User: The target is a SufE family protein from Gammaproteobacteria: MSNPANAPGNDCHPDIDQVQDQIVDEFSLFDDWLDRYQYIIDLGRKLEPLNDEQMRDEDLLPGCQSSVWLHASGNADLLEFKANSDAAIVSGLIYLLLRVYSGRSAREIIESEPRFVTELGLGQHLSATRANGLRAMLEAIQTHAREALRHERN

The starting design is a 77-residue minibinder: QNEFEKILMFMLDDAENEEELLFFLKYVMKKAGPDAPYYLEDEDDDDEDDEERFEKLKEAIKKFIKELVKENKFKKQ

The two are predicted to dock like this:
Amino acid sequence: MSNPANAPGNDCHPDIDQVQDQIVDEFSLFDDWLDRYQYIIDLGRKLEPLNDEQMRDEDLLPGCQSSVWLHASGNADLLEFKANSDAAIVSGLIYLLLRVYSGRSAREIIESEPRFVTELGLGQHLSATRANGLRAMLEAIQTHAREALRHERN
Amino acid sequence: QNEFEKILMFMLDDAENEEELLFFLKYVMKKAGPDAPYYLEDEDDDDEDDEERFEKLKEAIKKFIKELVKENKFKKQ
Repeated sequence: MSNPANAPGNDCHPDIDQVQDQIVDEFSLFDDWLDRYQYIIDLGRKLEPLNDEQMRDEDLLPGCQSSVWLHASGNADLLEFKANSDAAIVSGLIYLLLRVYSGRSAREIIESEPRFVTELGLGQHLSATRANGLRAMLEAIQTHAREALRHERN
Repeated sequence: QNEFEKILMFMLDDAENEEELLFFLKYVMKKAGPDAPYYLEDEDDDDEDDEERFEKLKEAIKKFIKELVKENKFKKQ
């Protein structure tokens, strides 16, 4: 049996599935999309600002109408992501994505599914422009993880 | 004053193209209910570019939201 002193369940390092469940539970406090939208905006205000070196054209995500900068660092054992946007709702979506995916191994990222997107109904409540941007961000995170694994094996 | 108006205006200002404005307008009309009277008619002005259409639509939606708030058409659930 797990020793309480050794339990990882102090919520310091929940895994990707656990974090997604936590996010869904947080949003269960809000039944109306307007309240959920406001909560996403509030989360985006918690993002660390990017500095000028992190807002280079090479860090811009293709396929997003708003400007989204994504910076990946680390290696296959531990990937870190930093990102932000000039659109408030997108910054909030980024906050959620970073909470789920930053500080993870590349394999953990690749083997995961973004269940929270479906469970929160984001595809139904975001405009096509914003939904496409979210998909582009998810794909970019996966691409970085795949590249990290490829470089590790080489 | 009115938290719904504040949030709705923020959502409107965050929109970046006409598709988003129309998506947002559809949401606003749904929240206001079946008695929401305003429909934006599509008057295609051949001399009007996309940015001009975008700004006109944005302003029309702003006025619509303000009227709906004045009439207390939005309810929290």

Where does it sit?

Expert: Its first two helices lie against the target's helical stretch from Trp33 to Ile41, the region around Ala88, and the segment from His125 to Arg130. All structures here are computed, so every effect on binding is a prediction, not a measurement. Each mutant is compared with the template, the best binder so far.

User: Where does isoleucine in place of Val28 stand relative to the starting template?

Expert: Far ahead in predicted binding, so it becomes the template. Neither side chain at this second-helix position steadily touches the target. Elsewhere, the binder's Phe24 gains contact with target Tyr37, while its Asp14 loses a hydrogen bond to Tyr37 and a salt bridge with target Arg130. The larger side chain may adjust the binder's own packing.

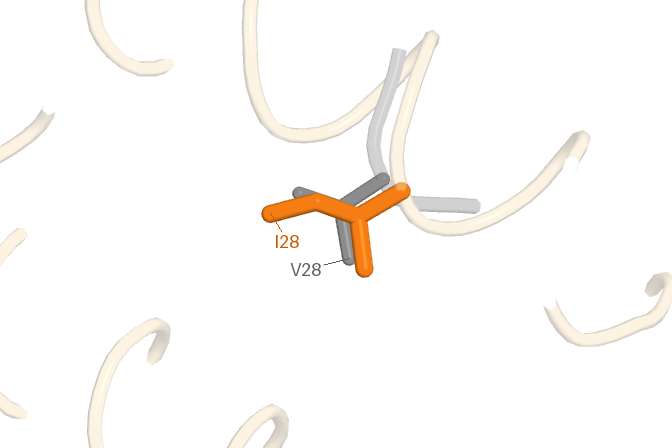
Isoleucine in place of Val28, with no target residue near enough to draw; close-ups show old side chains gray, new ones orange and target residues blue. Each close-up shows one of several predicted models, with close polar atoms joined by dashes; the text goes by what most predictions agree on, which may be fewer bonds.

User: If I introduce asparagine in place of Tyr27, does binding go down?

Expert: No, it is predicted to hold about steady, and the template stays. Tyrosine hydrogen-bonds to target Asp32 and rests on Leu34, whereas asparagine lies against Trp33. The ring appears dispensable.

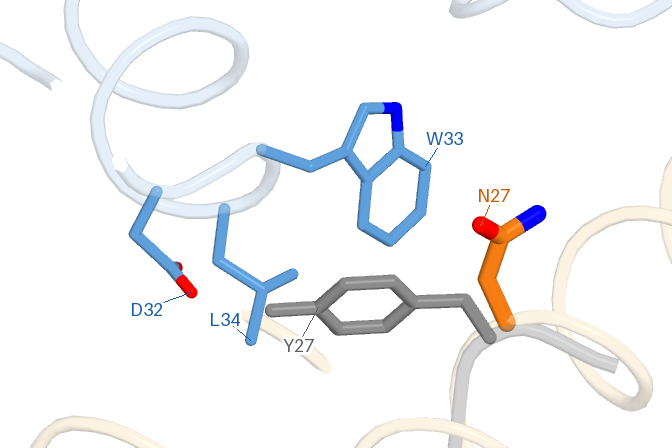
Asparagine in place of Tyr27, beside target Asp32, Trp33 and Leu34.

User: Does the mutant with histidine in place of Phe23 bind more or less avidly?

Expert: Much less avidly, the prediction says. Phenylalanine, on the second helix, covers target His125, Leu126 and Ser127, but the mutant has no reliable docking position. A smaller, more polar ring probably suits this patch poorly.

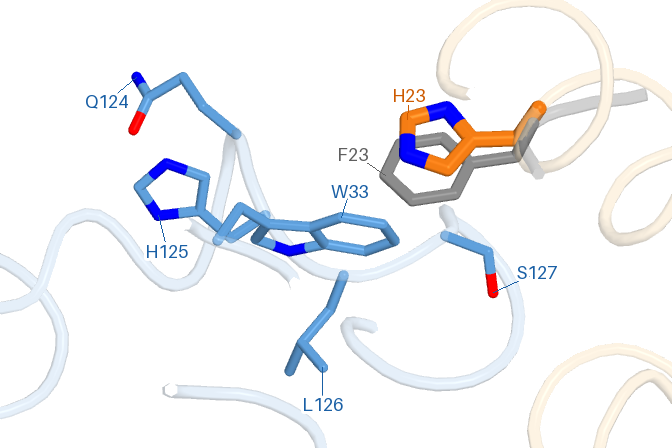
Histidine in place of Phe23, overlaid on the earlier pose near target His125, Leu126 and Ser127.

User: Is isoleucine in place of Met11 a help or a hindrance?

Expert: Neither, really, in the model, so it is not kept. This first-helix methionine touches target Leu34 and Tyr37. Isoleucine retains only Tyr37, which seems to be enough.

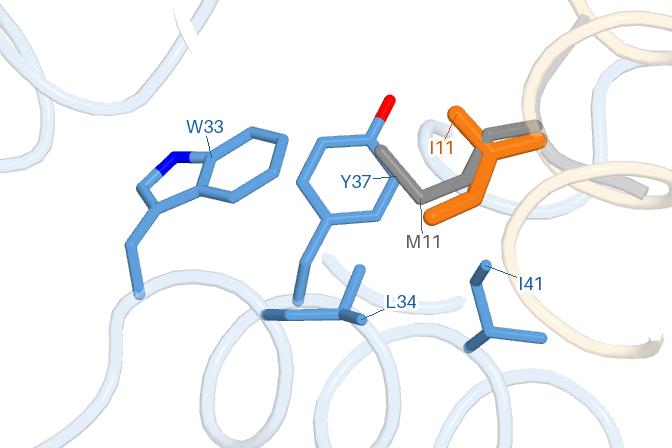
Isoleucine in place of Met11, near target Leu34 and Tyr37.

User: How does arginine in place of Phe4, with isoleucine in place of Asn17, compare?

Expert: It falls behind the template in predicted binding. Arginine keeps the first helix's contact with target Leu34 and adds salt bridges to Asp32 and Asp35. In the following loop, isoleucine touches target Gln65 and Thr129 but cannot make asparagine's hydrogen bond to Thr129. Either mutation could be responsible.

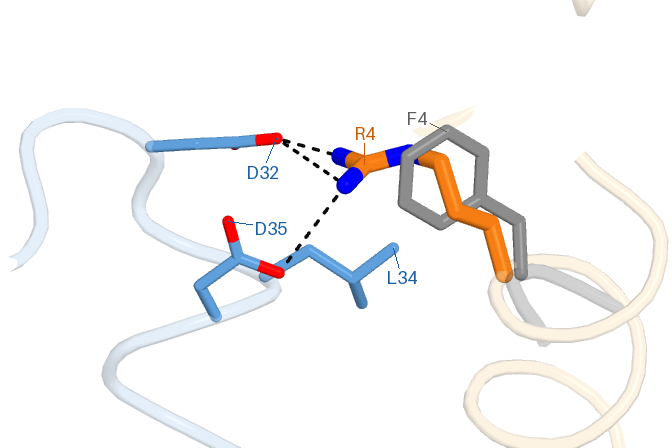
Arginine in place of Phe4, beside target Asp32, Leu34 and Asp35.

User: Does binding drop with arginine in place of Lys31?

Expert: No, it is predicted to rise, and this mutant becomes the template. Arginine preserves lysine's salt bridge from the second helix to target Asp32 and also reaches Leu34. Its longer side chain and flat, charged tip plausibly serve both neighbors.

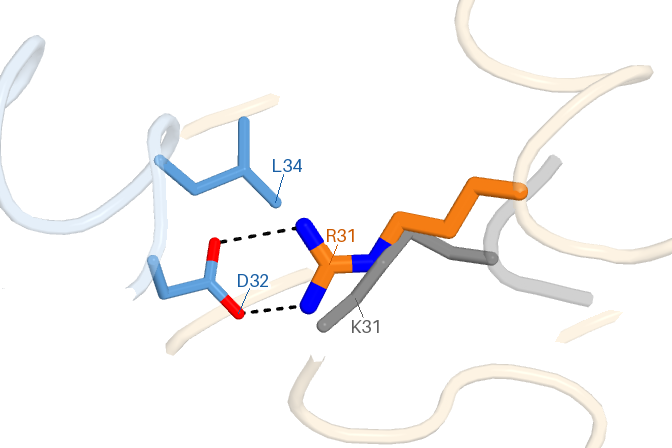
Arginine in place of Lys31, with target Asp32 and Leu34.

User: Is binding tighter or looser with tyrosine in place of Ile7 and histidine in place of Glu19?

Expert: Far looser, as modeled. In the template, Ile7 on the first helix meets target Leu34 and Gln38, and Glu19 on the second hydrogen-bonds to target Ala128 and Thr129. The mutant cannot be placed with confidence. Crowding by tyrosine and lost hydrogen bonds are both possible causes.

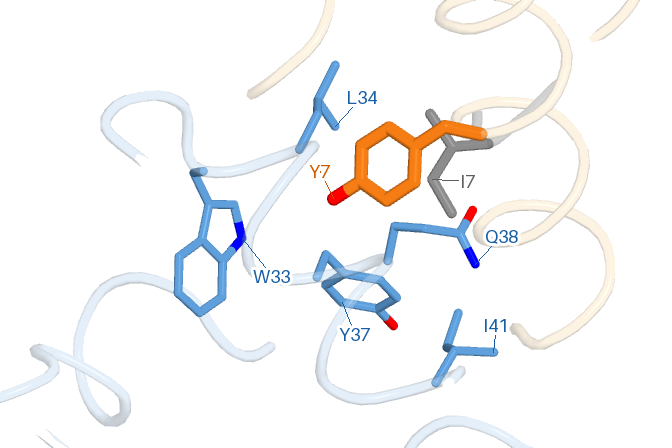
Tyrosine in place of Ile7, overlaid on the earlier pose near target Leu34 and Gln38.

User: What is your verdict on leucine in place of Gln77?

Expert: A predicted hindrance. The binder's terminal glutamine hydrogen-bonds through its backbone to target Asp32, while leucine only grazes target Asp31 and Asp32. A greasy side chain may be ill suited to that acidic spot.

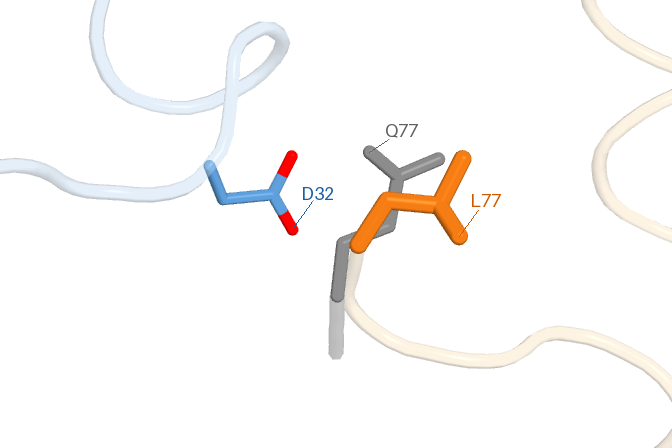
Leucine in place of Gln77, near target Asp32.

User: Where does valine in place of Leu40, with phenylalanine in place of Val69, stand?

Expert: Ahead in the predictions, and both mutations enter the template. Position 40 is in a loop and position 69 in the third helix, and neither has steady target contact before or after. The binder's Phe4 gains contact with target Asp35, but that hardly explains the gain, and neither mutation can be credited alone.

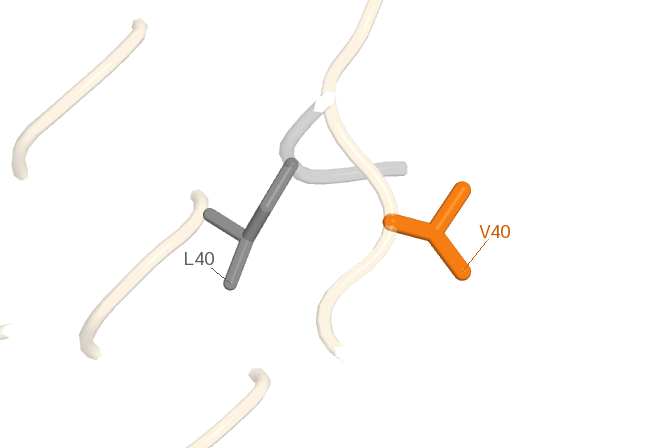
Valine in place of Leu40, with no target residue close enough to show.

User: If I put glutamine in place of Glu20, does binding go down?

Expert: Yes, predicted binding drops sharply. This second-helix glutamate lies against target Ser127 and forms a salt bridge with Arg130, while the mutant finds no dependable pose. Glutamine is similar in size but neutral, which suggests that the charge matters.

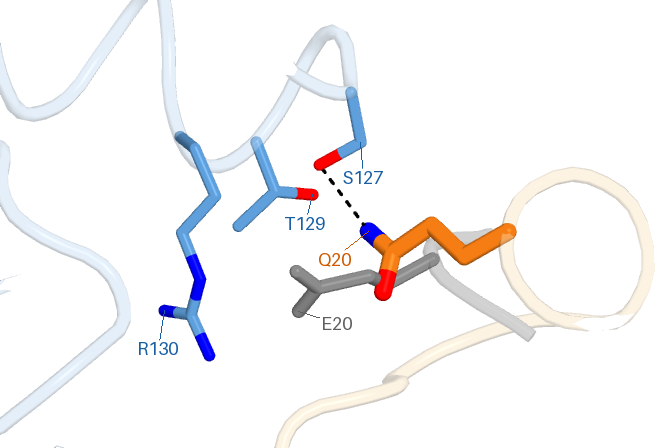
Glutamine in place of Glu20, near target Ser127, Thr129 and Arg130.

User: With isoleucine in place of both Met11 and Phe23, is binding more or less avid?

Expert: Less avid, by prediction. Position 11 again gives up target Leu34 and keeps Tyr37. Position 23 keeps Ser127 but loses His125 and Leu126. Since the Met11 mutation was about neutral on an earlier template, suspicion falls on the missing ring.

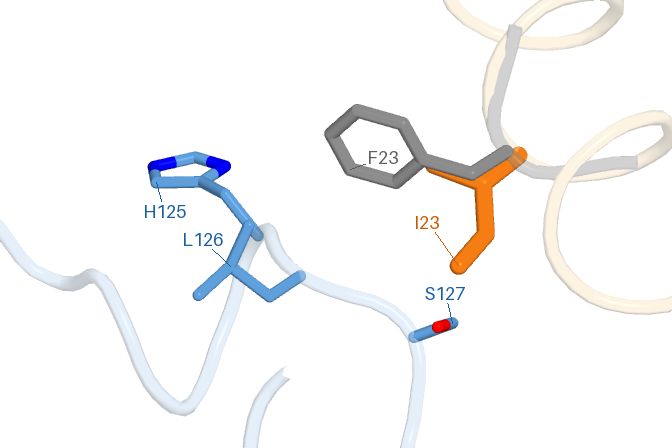
Isoleucine in place of Phe23, with the old binder overlaid on the new pose beside target His125, Leu126 and Ser127.

User: Does glutamine in place of Glu19 help or hinder?

Expert: It hinders modeled binding. Glutamate accepts hydrogen bonds from the backbone of target Ala128 and Thr129 and from the Thr129 side chain. Glutamine makes no lasting contact, probably because a neutral amide is a weaker acceptor than a carboxylate.

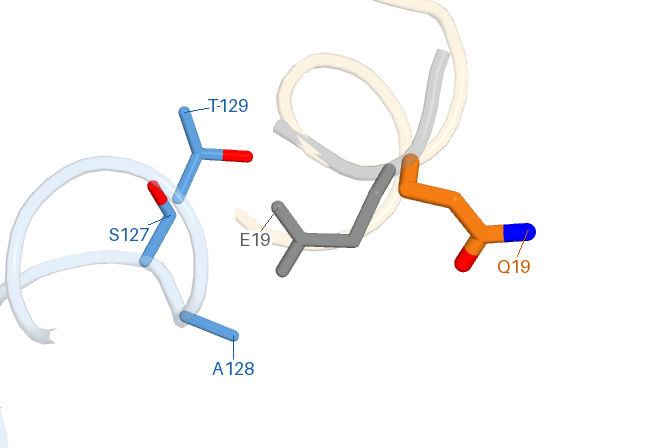
Glutamine in place of Glu19, near target Ser127, Ala128 and Thr129.

User: How does isoleucine in place of Asp14 compare with the template?

Expert: It is far behind in predicted binding. This first-helix aspartate nestles against target Ala87 and Ala88 and hydrogen-bonds to the backbone of Ala88 and Ile89. Isoleucine's side chain cannot make such bonds, a likely reason the mutant has no convincing placement.

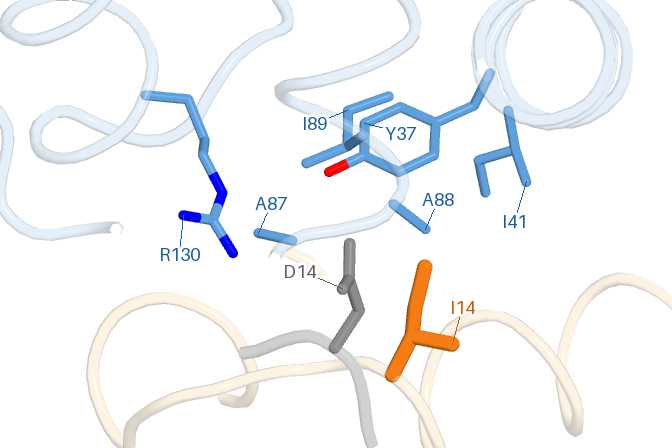
Isoleucine in place of Asp14, near target Ala87, Ala88, Ile89 and Arg130.

User: Does binding fall with isoleucine in place of Phe23 on its own?

Expert: Yes, it is predicted to fall. Of phenylalanine's three target partners, only Ser127 remains, and the binder's Ile7 also loses target Leu34. So this mutation is costly even with Met11 intact, perhaps because a short, branched side chain cannot span the patch.

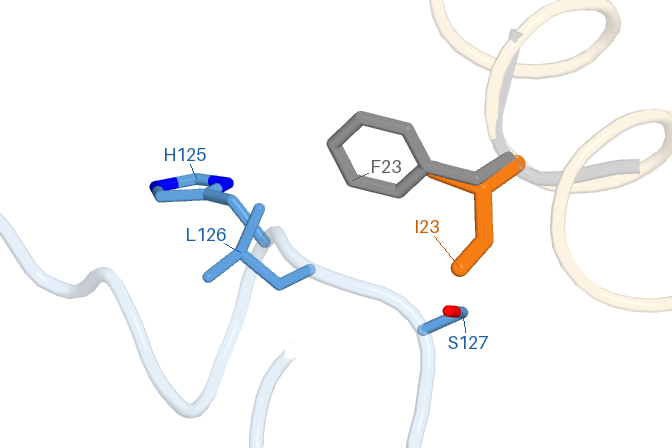
Isoleucine in place of Phe23 alone, with the old binder overlaid on the new pose near target His125, Leu126 and Ser127.

User: Is binding more or less avid with leucine in place of Phe10 and asparagine in place of Lys76?

Expert: Much less avid in the model. Phenylalanine on the first helix sits against target Ile41 and Ala88, whereas leucine merely brushes Gln38. In the binder's tail, asparagine loses lysine's faint contact with target Asp32, and the neighboring Gln77 loses its hydrogen bond there. The lost ring is a plausible cause, but the mutations are not separated.

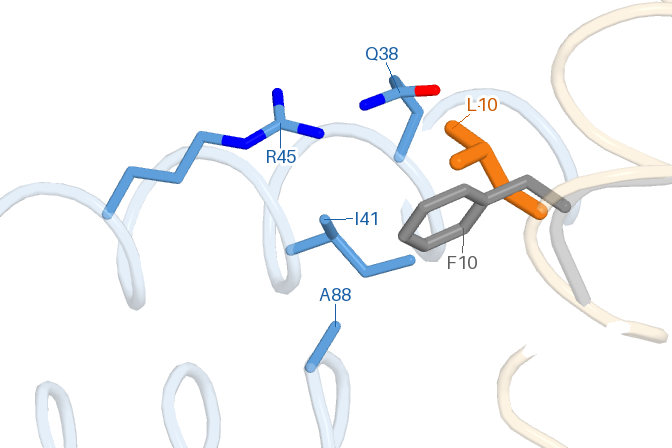
Leucine in place of Phe10, near target Gln38, Ile41 and Ala88.

User: And your verdict on leucine in place of Phe23?

Expert: A hindrance to predicted binding. Leucine holds on to target Leu126 and Ser127 but misses His125. Being hydrophobic seems insufficient without the ring's breadth.

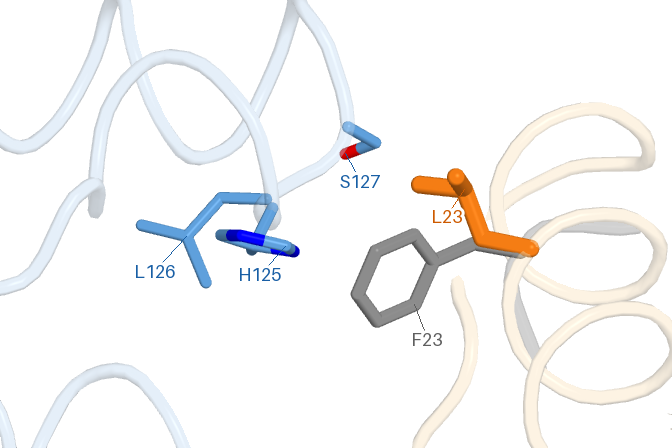
Leucine in place of Phe23, with the old binder overlaid on the new pose beside target His125, Leu126 and Ser127.

User: Where does phenylalanine in place of Asp14 stand?

Expert: Far behind, as computed, with no trustworthy bound arrangement. Like isoleucine, the ring cannot replace aspartate's hydrogen bonds to the backbone of target Ala88 and Ile89, and its bulk may add to the problem.

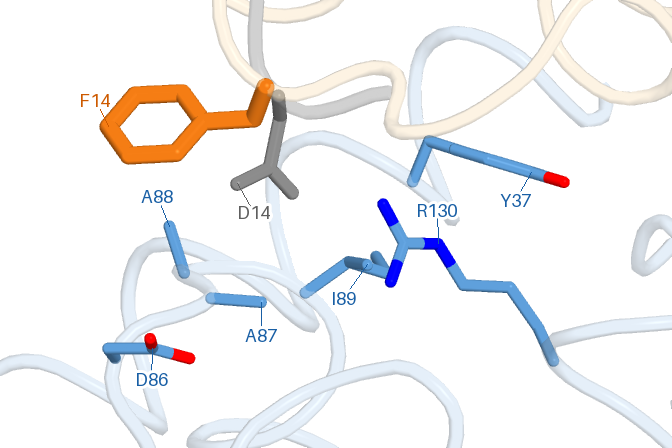
Phenylalanine in place of Asp14, near target Ala87, Ala88, Ile89 and Arg130.

User: If I introduce serine in place of Phe23, does binding go down?

Expert: Yes, steeply in the prediction, and the mutant's position on the target is uncertain. Serine presumably leaves most of target His125 to Ser127 uncovered. At this position, the polar replacements fare worse than the aliphatic ones.

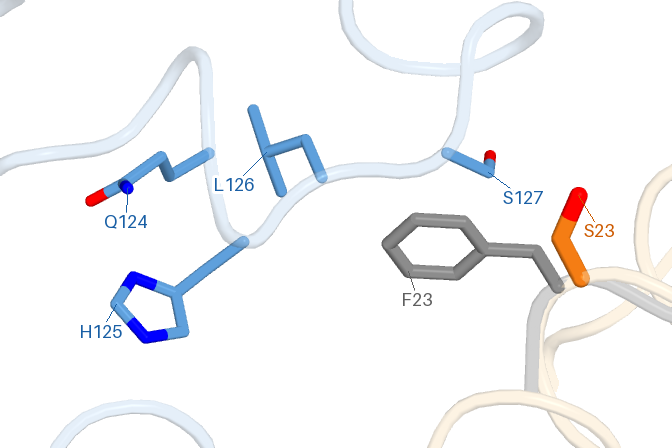
Serine in place of Phe23, overlaid on the earlier pose near target His125, Leu126 and Ser127.

User: Which design is best overall?

Expert: The template carrying Ile28, Arg31, Val40 and Phe69. It has a confidently modeled interface and far better predicted binding than the start. Its sequence is: QNEFEKILMFMLDDAENEEELLFFLKYIMKRAGPDAPYYVEDEDDDDEDDEERFEKLKEAIKKFIKELFKENKFKKQ

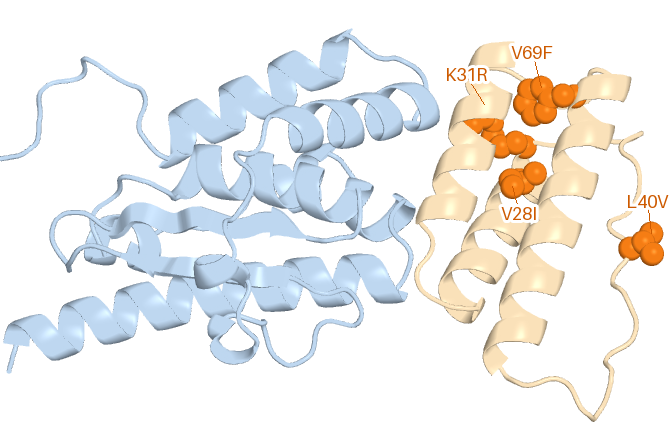
The final complex, with the target pale blue, the binder pale orange and the side chains that differ from the start as orange spheres.

User: What does this target want from a binder?

Expert: The predictions favor carboxylates at three binder positions: Asp14 for the backbone of target Ala88 and Ile89, Glu19 for Ala128 and Thr129, and Glu20 for Arg130. They favor phenylalanine at 23, across target His125 to Ser127, and arginine at 31, by target Asp32 and Leu34. Phe10 and Ile7 look worth keeping, though each changes only in a double mutant.

Binder positions 11 and 27 each tolerate the one substitution tried. Away from the interface, isoleucine at 28 and the pairing of Val40 with Phe69 improve predicted binding, so the binder's own packing deserves attention.

The predictions argue against hydrophobic residues at 14, neutral amides at 19 or 20, smaller or more polar side chains at 23, and leucine at 77.